# Reading a nanobody interface through its mutants

The target is a secreted protein from Actinomycetes, or possibly one domain of it.

Target sequence: MVGALVTTIASPAFAGQNASVYCGLTKSDSVGTWNNCGYAQFLSNSIYGVGEELLVVTDLNDDGWSAAVQNYRYDMADPGPYLGIAGGINTDREYRLHMPEGTKIKFRVCPYKVNAGLYTSLCGPWVTGVA

Starting nanobody, numbered sequentially along the chain: QVQLQESGGGLVQPGGSLRLSCAASGSVSGLLPVGWYRQAPGKQREQVATIYKGGLKIYADSVKGRFTISRDNAKNTVYLQMNSLKPEDTAVYYCNADYVDDGGGLSDSWGQGTQVTVSS

Backbone model:
């Protein structure tokens, strides 16, 4: 009898938690005004099946820099960081993720260029999604 | 601020069609993704379809092939064309949008909802 009762030590059923973040400029720093660098959204309670999450990044600027969503996947042994990149103004890039329920992704959007990497001082804030 | 107004709901027979509209007004230059959600009595609100600023469209598996989301940027309006409607599509349908507000931060807005009823 015992083994059959084990357990769902599976986390309690969670609704998950969506999150969105913007890298904009809002960062009107002393260098100048950056007009909207990018947007990212994590969808966990979405329309995709159990364990099927979505991370979308949108490039909002036409200044020669792409929008990158920098993310840590805390469901993975190597949590990252990982990058998703949308190159070109008003382009979207979709990343389908496979995450156990209740696990976390931490992410932000930054300007990105192949030869320069992330422009980290101009990144948006970190946000957390829950699968 | 962005305000959203849904329209186009109604009563329809199974197999019928409806087109919902989500008209945005206010500070619409900062609009980002617009999504359709639905809530049936006694259930949690669920995502139905979303269109992102770059044109990417996503759909719930239960509506793929039957529903189409589209955007008319000149009218700041997002549509949900719903074909081959089934009784399980009965719900209040809401639109939601993320947008960049006047302070340069990220905000969202919900419409008030429009009822869709599919019954014989």
């Amino acid at each position: 009898m015992v083994g059959a009762l084990v357990t769902t030590i599976a986390s309690p059923a969670f609704a998950g938690q969506n999150a969105s973040v913007y890298c904009g400029l809002t960062k009107s720093d002393s260098v100048g005004t950056w007009n909207n660098c990018g947007y990212a959204q994590f969808l966990s309670n979405s329309i995709y099946g159990v364990g099927e999450e979505l991370l979308v990044v949108t490039d909002l600027n036409d200044d020669g820099w792409s929008a990158a969503v920098q993310n840590y996947r805390y469901d993975m042994a190597d949590p990252g960081p990982y990058l998703g990149i949308a190159g070109g103004i008003n382009t979207d890039r979709e990343y389908r993720l496979h995450m156990p329920e209740g696990t976390k992704i931490k992410f932000r959007v930054c300007p990105y260029k192949v030869n320069a990497g992330l422009y980290t001082s101009l990144c948006g804030p970190w946000v957390t999604g829950v699968a | 601020q962005v305000q959203l107004q849904e329209s186009g709901g109604g009563l329809v027979q199974p197999g019928g069609s409806l087109r919902l509209s989500c008209a945005a007004s206010g500070s619409v230059s900062g609009l980002l993704p617009v999504g359709w959600y639905r809530q049936a009595p006694g259930k949690q609100r669920e995502q139905v379809a979303t269109i992102y600023k770059g044109g990417l469209k996503i759909y719930a598996d239960s509506v793929k092939g039957r529903f189409t989301i589209s955007r008319d940027n000149a009218k700041n309006t997002v549509y949900l064309q719903m074909n081959s409607l089934k009784p399980e599509d009965t719900a209040v349908y809401y639109c939601n949008a993320d947008y960049v507000d006047d302070g340069g931060g990220l905000s969202d807005s919900w419409g008030q909802g429009t009822q869709v009823t599919v019954s014989s």

All structures and binding outcomes here are computer predictions, not measurements.

## 1. L32→N

What does L32→N do in the nanobody's CDR1? Predicted affinity falls sharply. In the parent, the best design so far, L32 rests against target Y39 and L60, whereas the mutant cannot be placed reliably. A polar amide probably makes a poor partner for this hydrophobic pair.

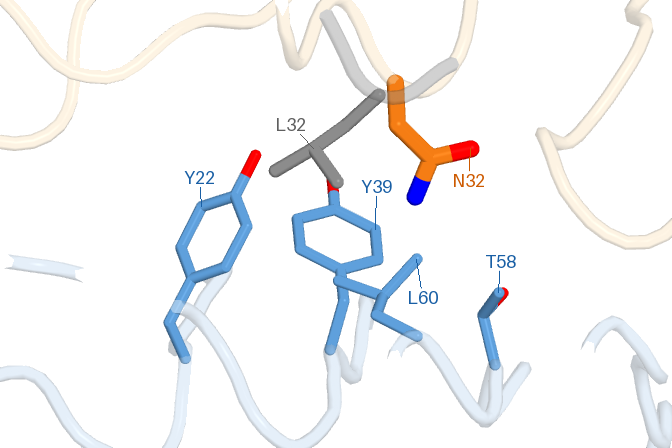
L32→N near target Y22, Y39, T58 and L60, with the old side chain gray, the new one orange and target residues blue. Only one of the repeated predictions is pictured each time, with dashes for its possible hydrogen bonds; the text counts only contacts that most of the models share.

## 2. L32→Y

How does an aromatic ring, L32→Y, fare here? Predicted binding is greatly reduced, and the pose is again uncertain. Tyrosine offers plenty of nonpolar surface, so the site beside target Y39 and L60 may depend on leucine's size and shape too.

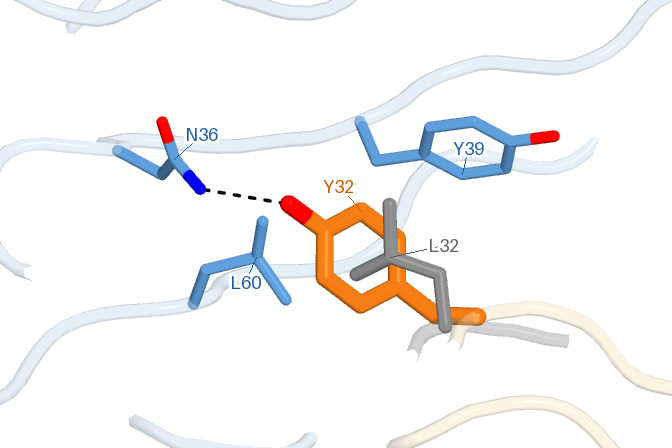
L32→Y near target N36, Y39 and L60.

## 3. L32→V and G55→Y

What happens when L32→V joins G55→Y in CDR2? Predicted binding is far weaker, with no dependable pose. Valine may be too short to reach target Y39 and L60, while tyrosine could disturb the backbone hydrogen bond from G55 to target D92. Their effects cannot be separated.

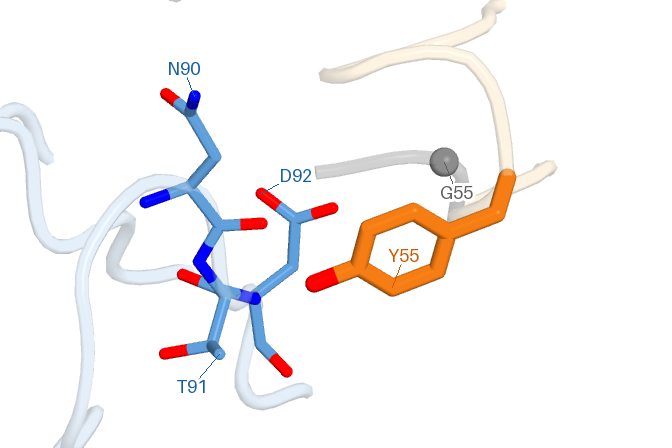
G55→Y, overlaid on the parent's pose, near target N90, T91 and D92.

## 4. P33→L and G55→Q

And the pairing of P33→L in CDR1 with G55→Q? Predicted affinity falls steeply, and the mutant has no trustworthy placement. The parent's P33 lies against target Y39, and G55 bonds to target D92. Proline restricts a backbone and glycine frees it, so either replacement could reshape its loop.

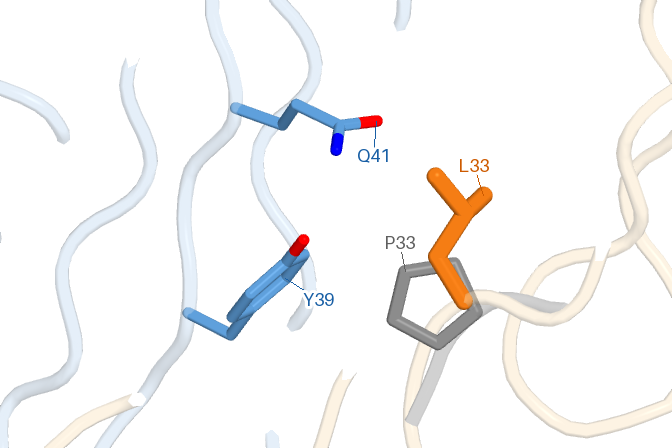
P33→L, overlaid on the parent's pose, near target Y39 and Q41.

## 5. P33→L and Y52→W

How does P33→L fare alongside Y52→W in CDR2? Predicted binding is much reduced, and the arrangement is unresolved. The parent's Y52 contacts target Y39, Q41 and V56 and hydrogen-bonds to Q41. Tryptophan is bulkier and lacks the hydroxyl, but the loss of proline could equally be responsible.

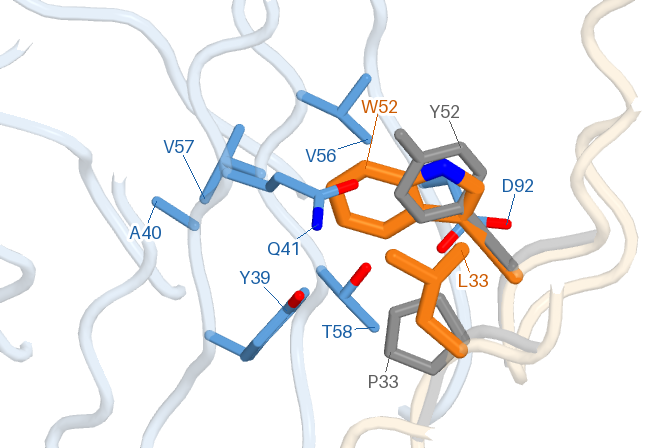
Y52→W and P33→L, overlaid on the parent's pose, near target Y39, Q41, V56, T58 and D92.

## 6. P33→R

What does P33→R do alone? Predicted binding is weaker, and the pose is doubtful. A compact ring against target Y39 gives way to a long, charged chain. Every mutant lacking P33 has lost ground, which suggests that proline's fit or rigidity matters.

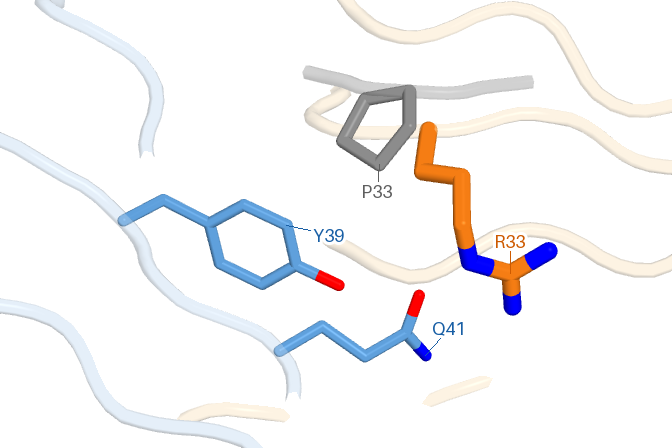
P33→R near target Y39 and Q41.

## 7. Y59→K

Does Y59→K, at the end of CDR2, make a difference? Predicted binding is essentially unchanged. Tyrosine only grazes target I47, and lysine merely brushes I47 and Y48. The position seems too peripheral for this change of chemistry to matter, and the starting design remains the parent.

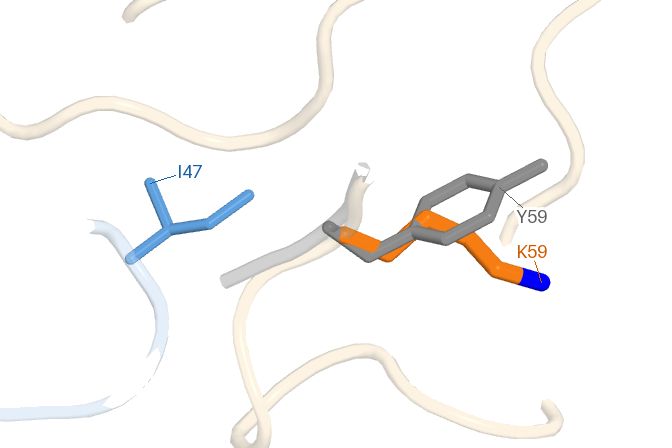
Y59→K near target I47.

## 8. G30→I and D98→E

What follows from G30→I in CDR1 together with D98→E in CDR3? Predicted affinity rises. G30 has no lasting target contact, while isoleucine lightly touches target N36. Glutamate keeps aspartate's hydrogen bonds to target S20 and Y39, stays against Y39 and also reaches L5. Elsewhere, nanobody I58 loses contact with target L54.

The longer acidic side chain may fit better, but neither replacement is tested alone. Both are carried into the new parent.

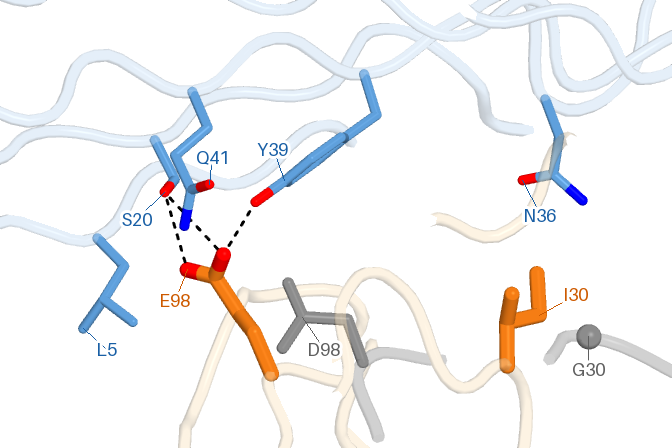
D98→E and G30→I near target L5, S20, N36, Y39 and Q41.

## 9. G54→L

What is the effect of G54→L in CDR2? Predicted binding is reduced. The backbone hydrogen bond to target D92 survives, and leucine adds contacts with target T58, N90, T91 and D92. Those partners are all polar, however, and a side chain may strain a turn suited to glycine. More contact need not mean a better fit.

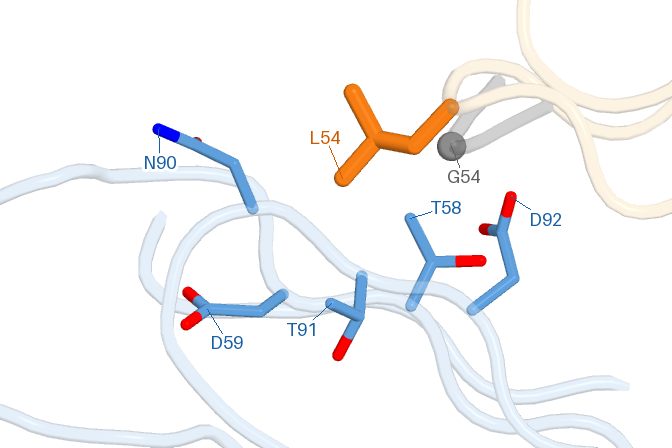
G54→L near target T58, D59, N90, T91 and D92.

## 10. L56→I

Does swapping isomers in CDR2, L56→I, matter? Predicted affinity falls. Isoleucine retains the backbone hydrogen bond to target D92 and the contacts with D92 and E94, and adds R93. The contacts do not explain the decline, though branching closer to the backbone might be awkward here.

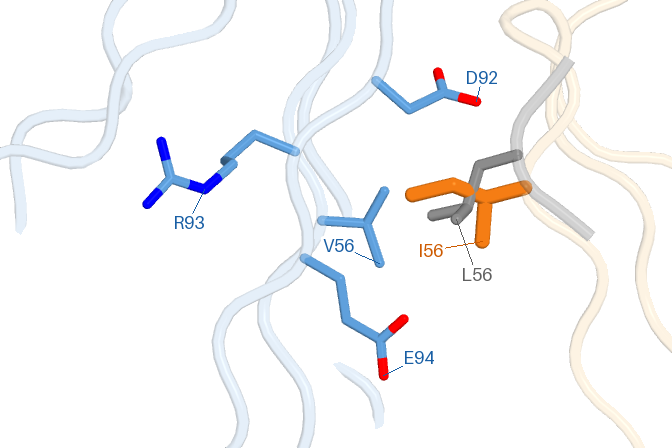
L56→I near target V56, D92, R93 and E94.

## 11. Y52→M

How does Y52→M compare with the parent? Predicted binding is much weaker, and no reliable complex emerges. Y52 hydrogen-bonds to target Q41 and leans on V56. Methionine remains hydrophobic but has neither ring nor hydroxyl, so tyrosine's combination of a rigid face and a polar tip probably matters.

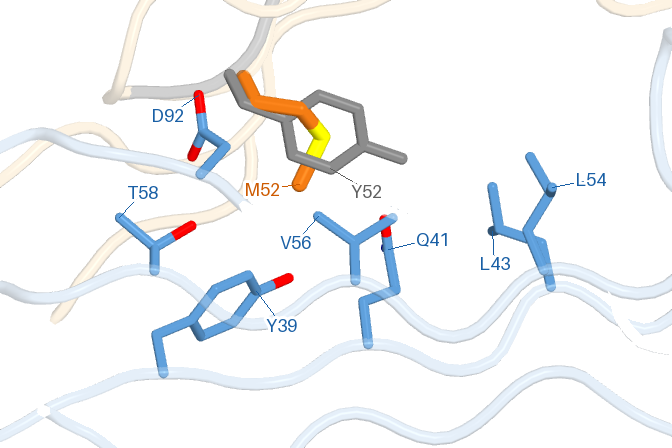
Y52→M near target Y39, Q41, L43, L54, V56, T58 and D92.

## 12. V100→I

What comes of adding one carbon in CDR3 with V100→I? Predicted binding is improved. Both residues sit against target Y22, while nanobody L106 loses its contact with target Y39. No new partner accounts for the gain, but isoleucine may cover the Y22 ring more fully. This mutant becomes the parent.

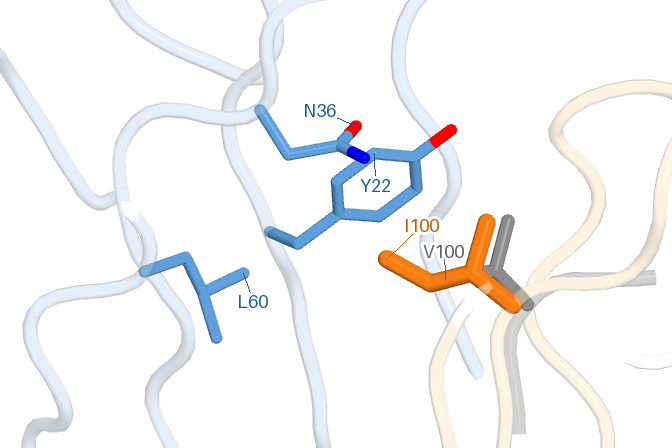
V100→I near target Y22, N36 and L60.

## 13. G54→N

How does a small polar residue, G54→N, perform in CDR2? Predicted affinity falls a long way, and the placement becomes uncertain. G54 bonds to target D92 through its backbone. Since both leucine and asparagine do worse, the likelier requirement is glycine's small size or conformational freedom, whatever the polarity of the substitute.

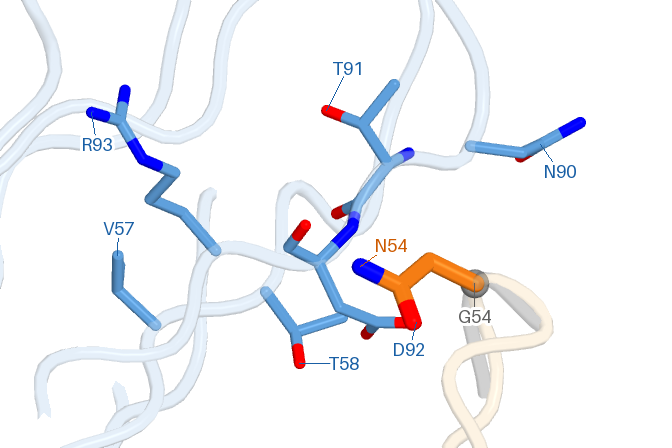
G54→N, overlaid on the parent's pose, near target V57, T58, N90, T91, D92 and R93.

## 14. G55→N

What about G55→N, one position along? Predicted binding is severely reduced, without a credible pose. G55 also makes a backbone hydrogen bond to target D92, and this is its first replacement in isolation. Together with the earlier tyrosine and glutamine mutants, it suggests that the turn needs glycine here too.

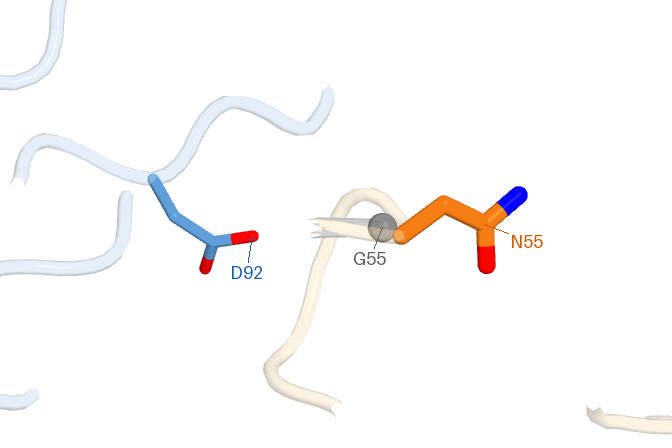
G55→N, overlaid on the parent's pose, near target D92.

## 15. K53→F

What happens when K53→F exchanges a charge for a ring in CDR2? Predicted binding is stronger. Lysine contacts target L60, whereas phenylalanine lies against both L60 and T58. A broad nonpolar face plausibly suits the leucine and threonine's methyl group better than a flexible, charged chain does. F53 is carried forward.

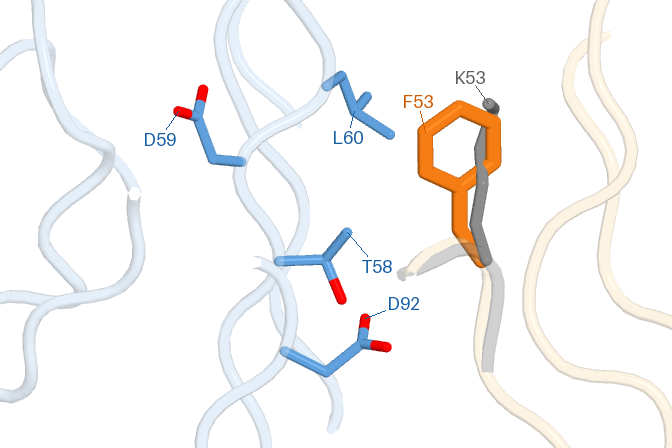
K53→F near target T58, D59, L60 and D92.

## 16. L106→W

How does L106→W fare in CDR3? Predicted affinity falls heavily. In this parent, L106 nestles among target L5, S20, V21, Y22 and Y39, and tryptophan keeps all of these except L5. Nanobody G104 loses its backbone hydrogen bond to target Y22, and framework Q47 loses its bonds to the backbone of target N45 and I47.

Nanobody L56 and E98 gain contact with target V56 and Y39, respectively, but evidently not enough to compensate. The bulky ring may shift the whole nanobody.

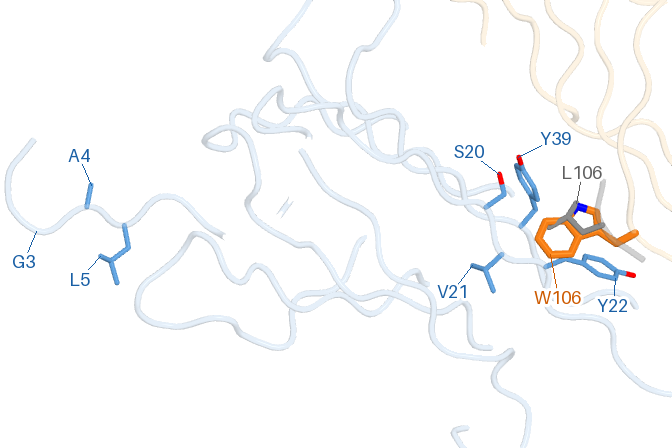
L106→W near target G3, A4, L5, S20, V21, Y22 and Y39.

## 17. F53→L

What does the aliphatic replacement F53→L do? Predicted binding is far weaker. Where phenylalanine sits firmly against target T58 and L60, leucine only skims T58, L60 and D92. Nanobody L56 gains contact with target V56, but Q47 loses its hydrogen bond to the backbone of target N45. With lysine and leucine both behind phenylalanine, the ring's shape seems to count beyond hydrophobicity alone.

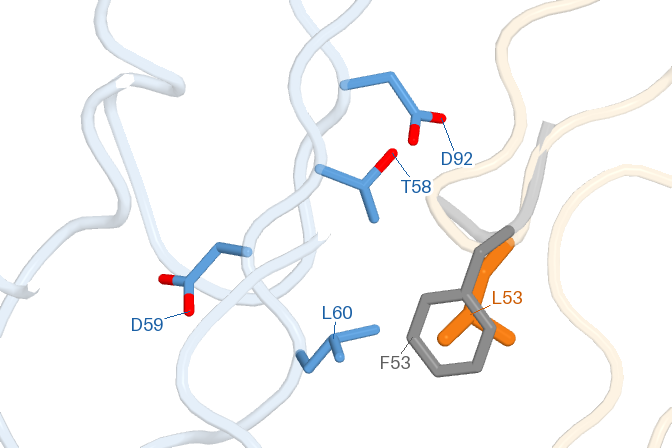
F53→L near target T58, D59, L60 and D92.

## What the predictions favor

The best design is mutant 15, carrying G30→I, K53→F, D98→E and V100→I. Its predicted binding is far stronger than that of the starting design, and its interface is modelled with confidence.

Final sequence: QVQLQESGGGLVQPGGSLRLSCAASGSVSILLPVGWYRQAPGKQREQVATIYFGGLKIYADSVKGRFTISRDNAKNTVYLQMNSLKPEDTAVYYCNAEYIDDGGGLSDSWGQGTQVTVSS

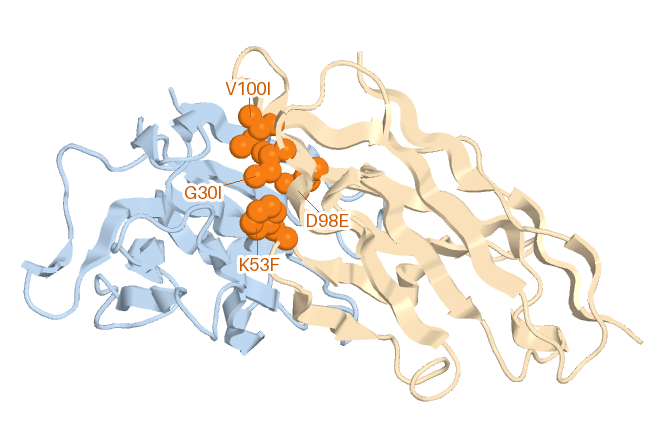
The final complex, with the target pale blue, the nanobody pale orange and side chains that differ from the start as orange spheres.

In CDR1, the predictions favor leucine at 32 against target Y39 and L60, and proline at 33 against Y39. I30 is peripheral, and its own contribution is unknown.

In CDR2, they favor tyrosine at 52 to hydrogen-bond with target Q41 and cover V56, and an aromatic ring at 53 over target T58 and L60. G54, G55 and L56 present their backbone to D92 on a target strand. Nanobody I58 and framework Q47, both untested, engage the target loop around I47.

In CDR3, the favored design has glutamate at 98, hydrogen-bonded to target S20, Y39 and Q41, although it arrives only together with I30. Isoleucine at 100 and the backbone of G104 meet target Y22, while leucine at 106 fits among target L5, S20, V21, Y22 and Y39.

The predictions argue against side chains at 54 or 55, a polar or bulky residue at 32, replacing P33 or Y52, isoleucine at 56, leucine at 53 and tryptophan at 106. This target appears to reward closely fitted nonpolar side chains around an intact set of hydrogen bonds.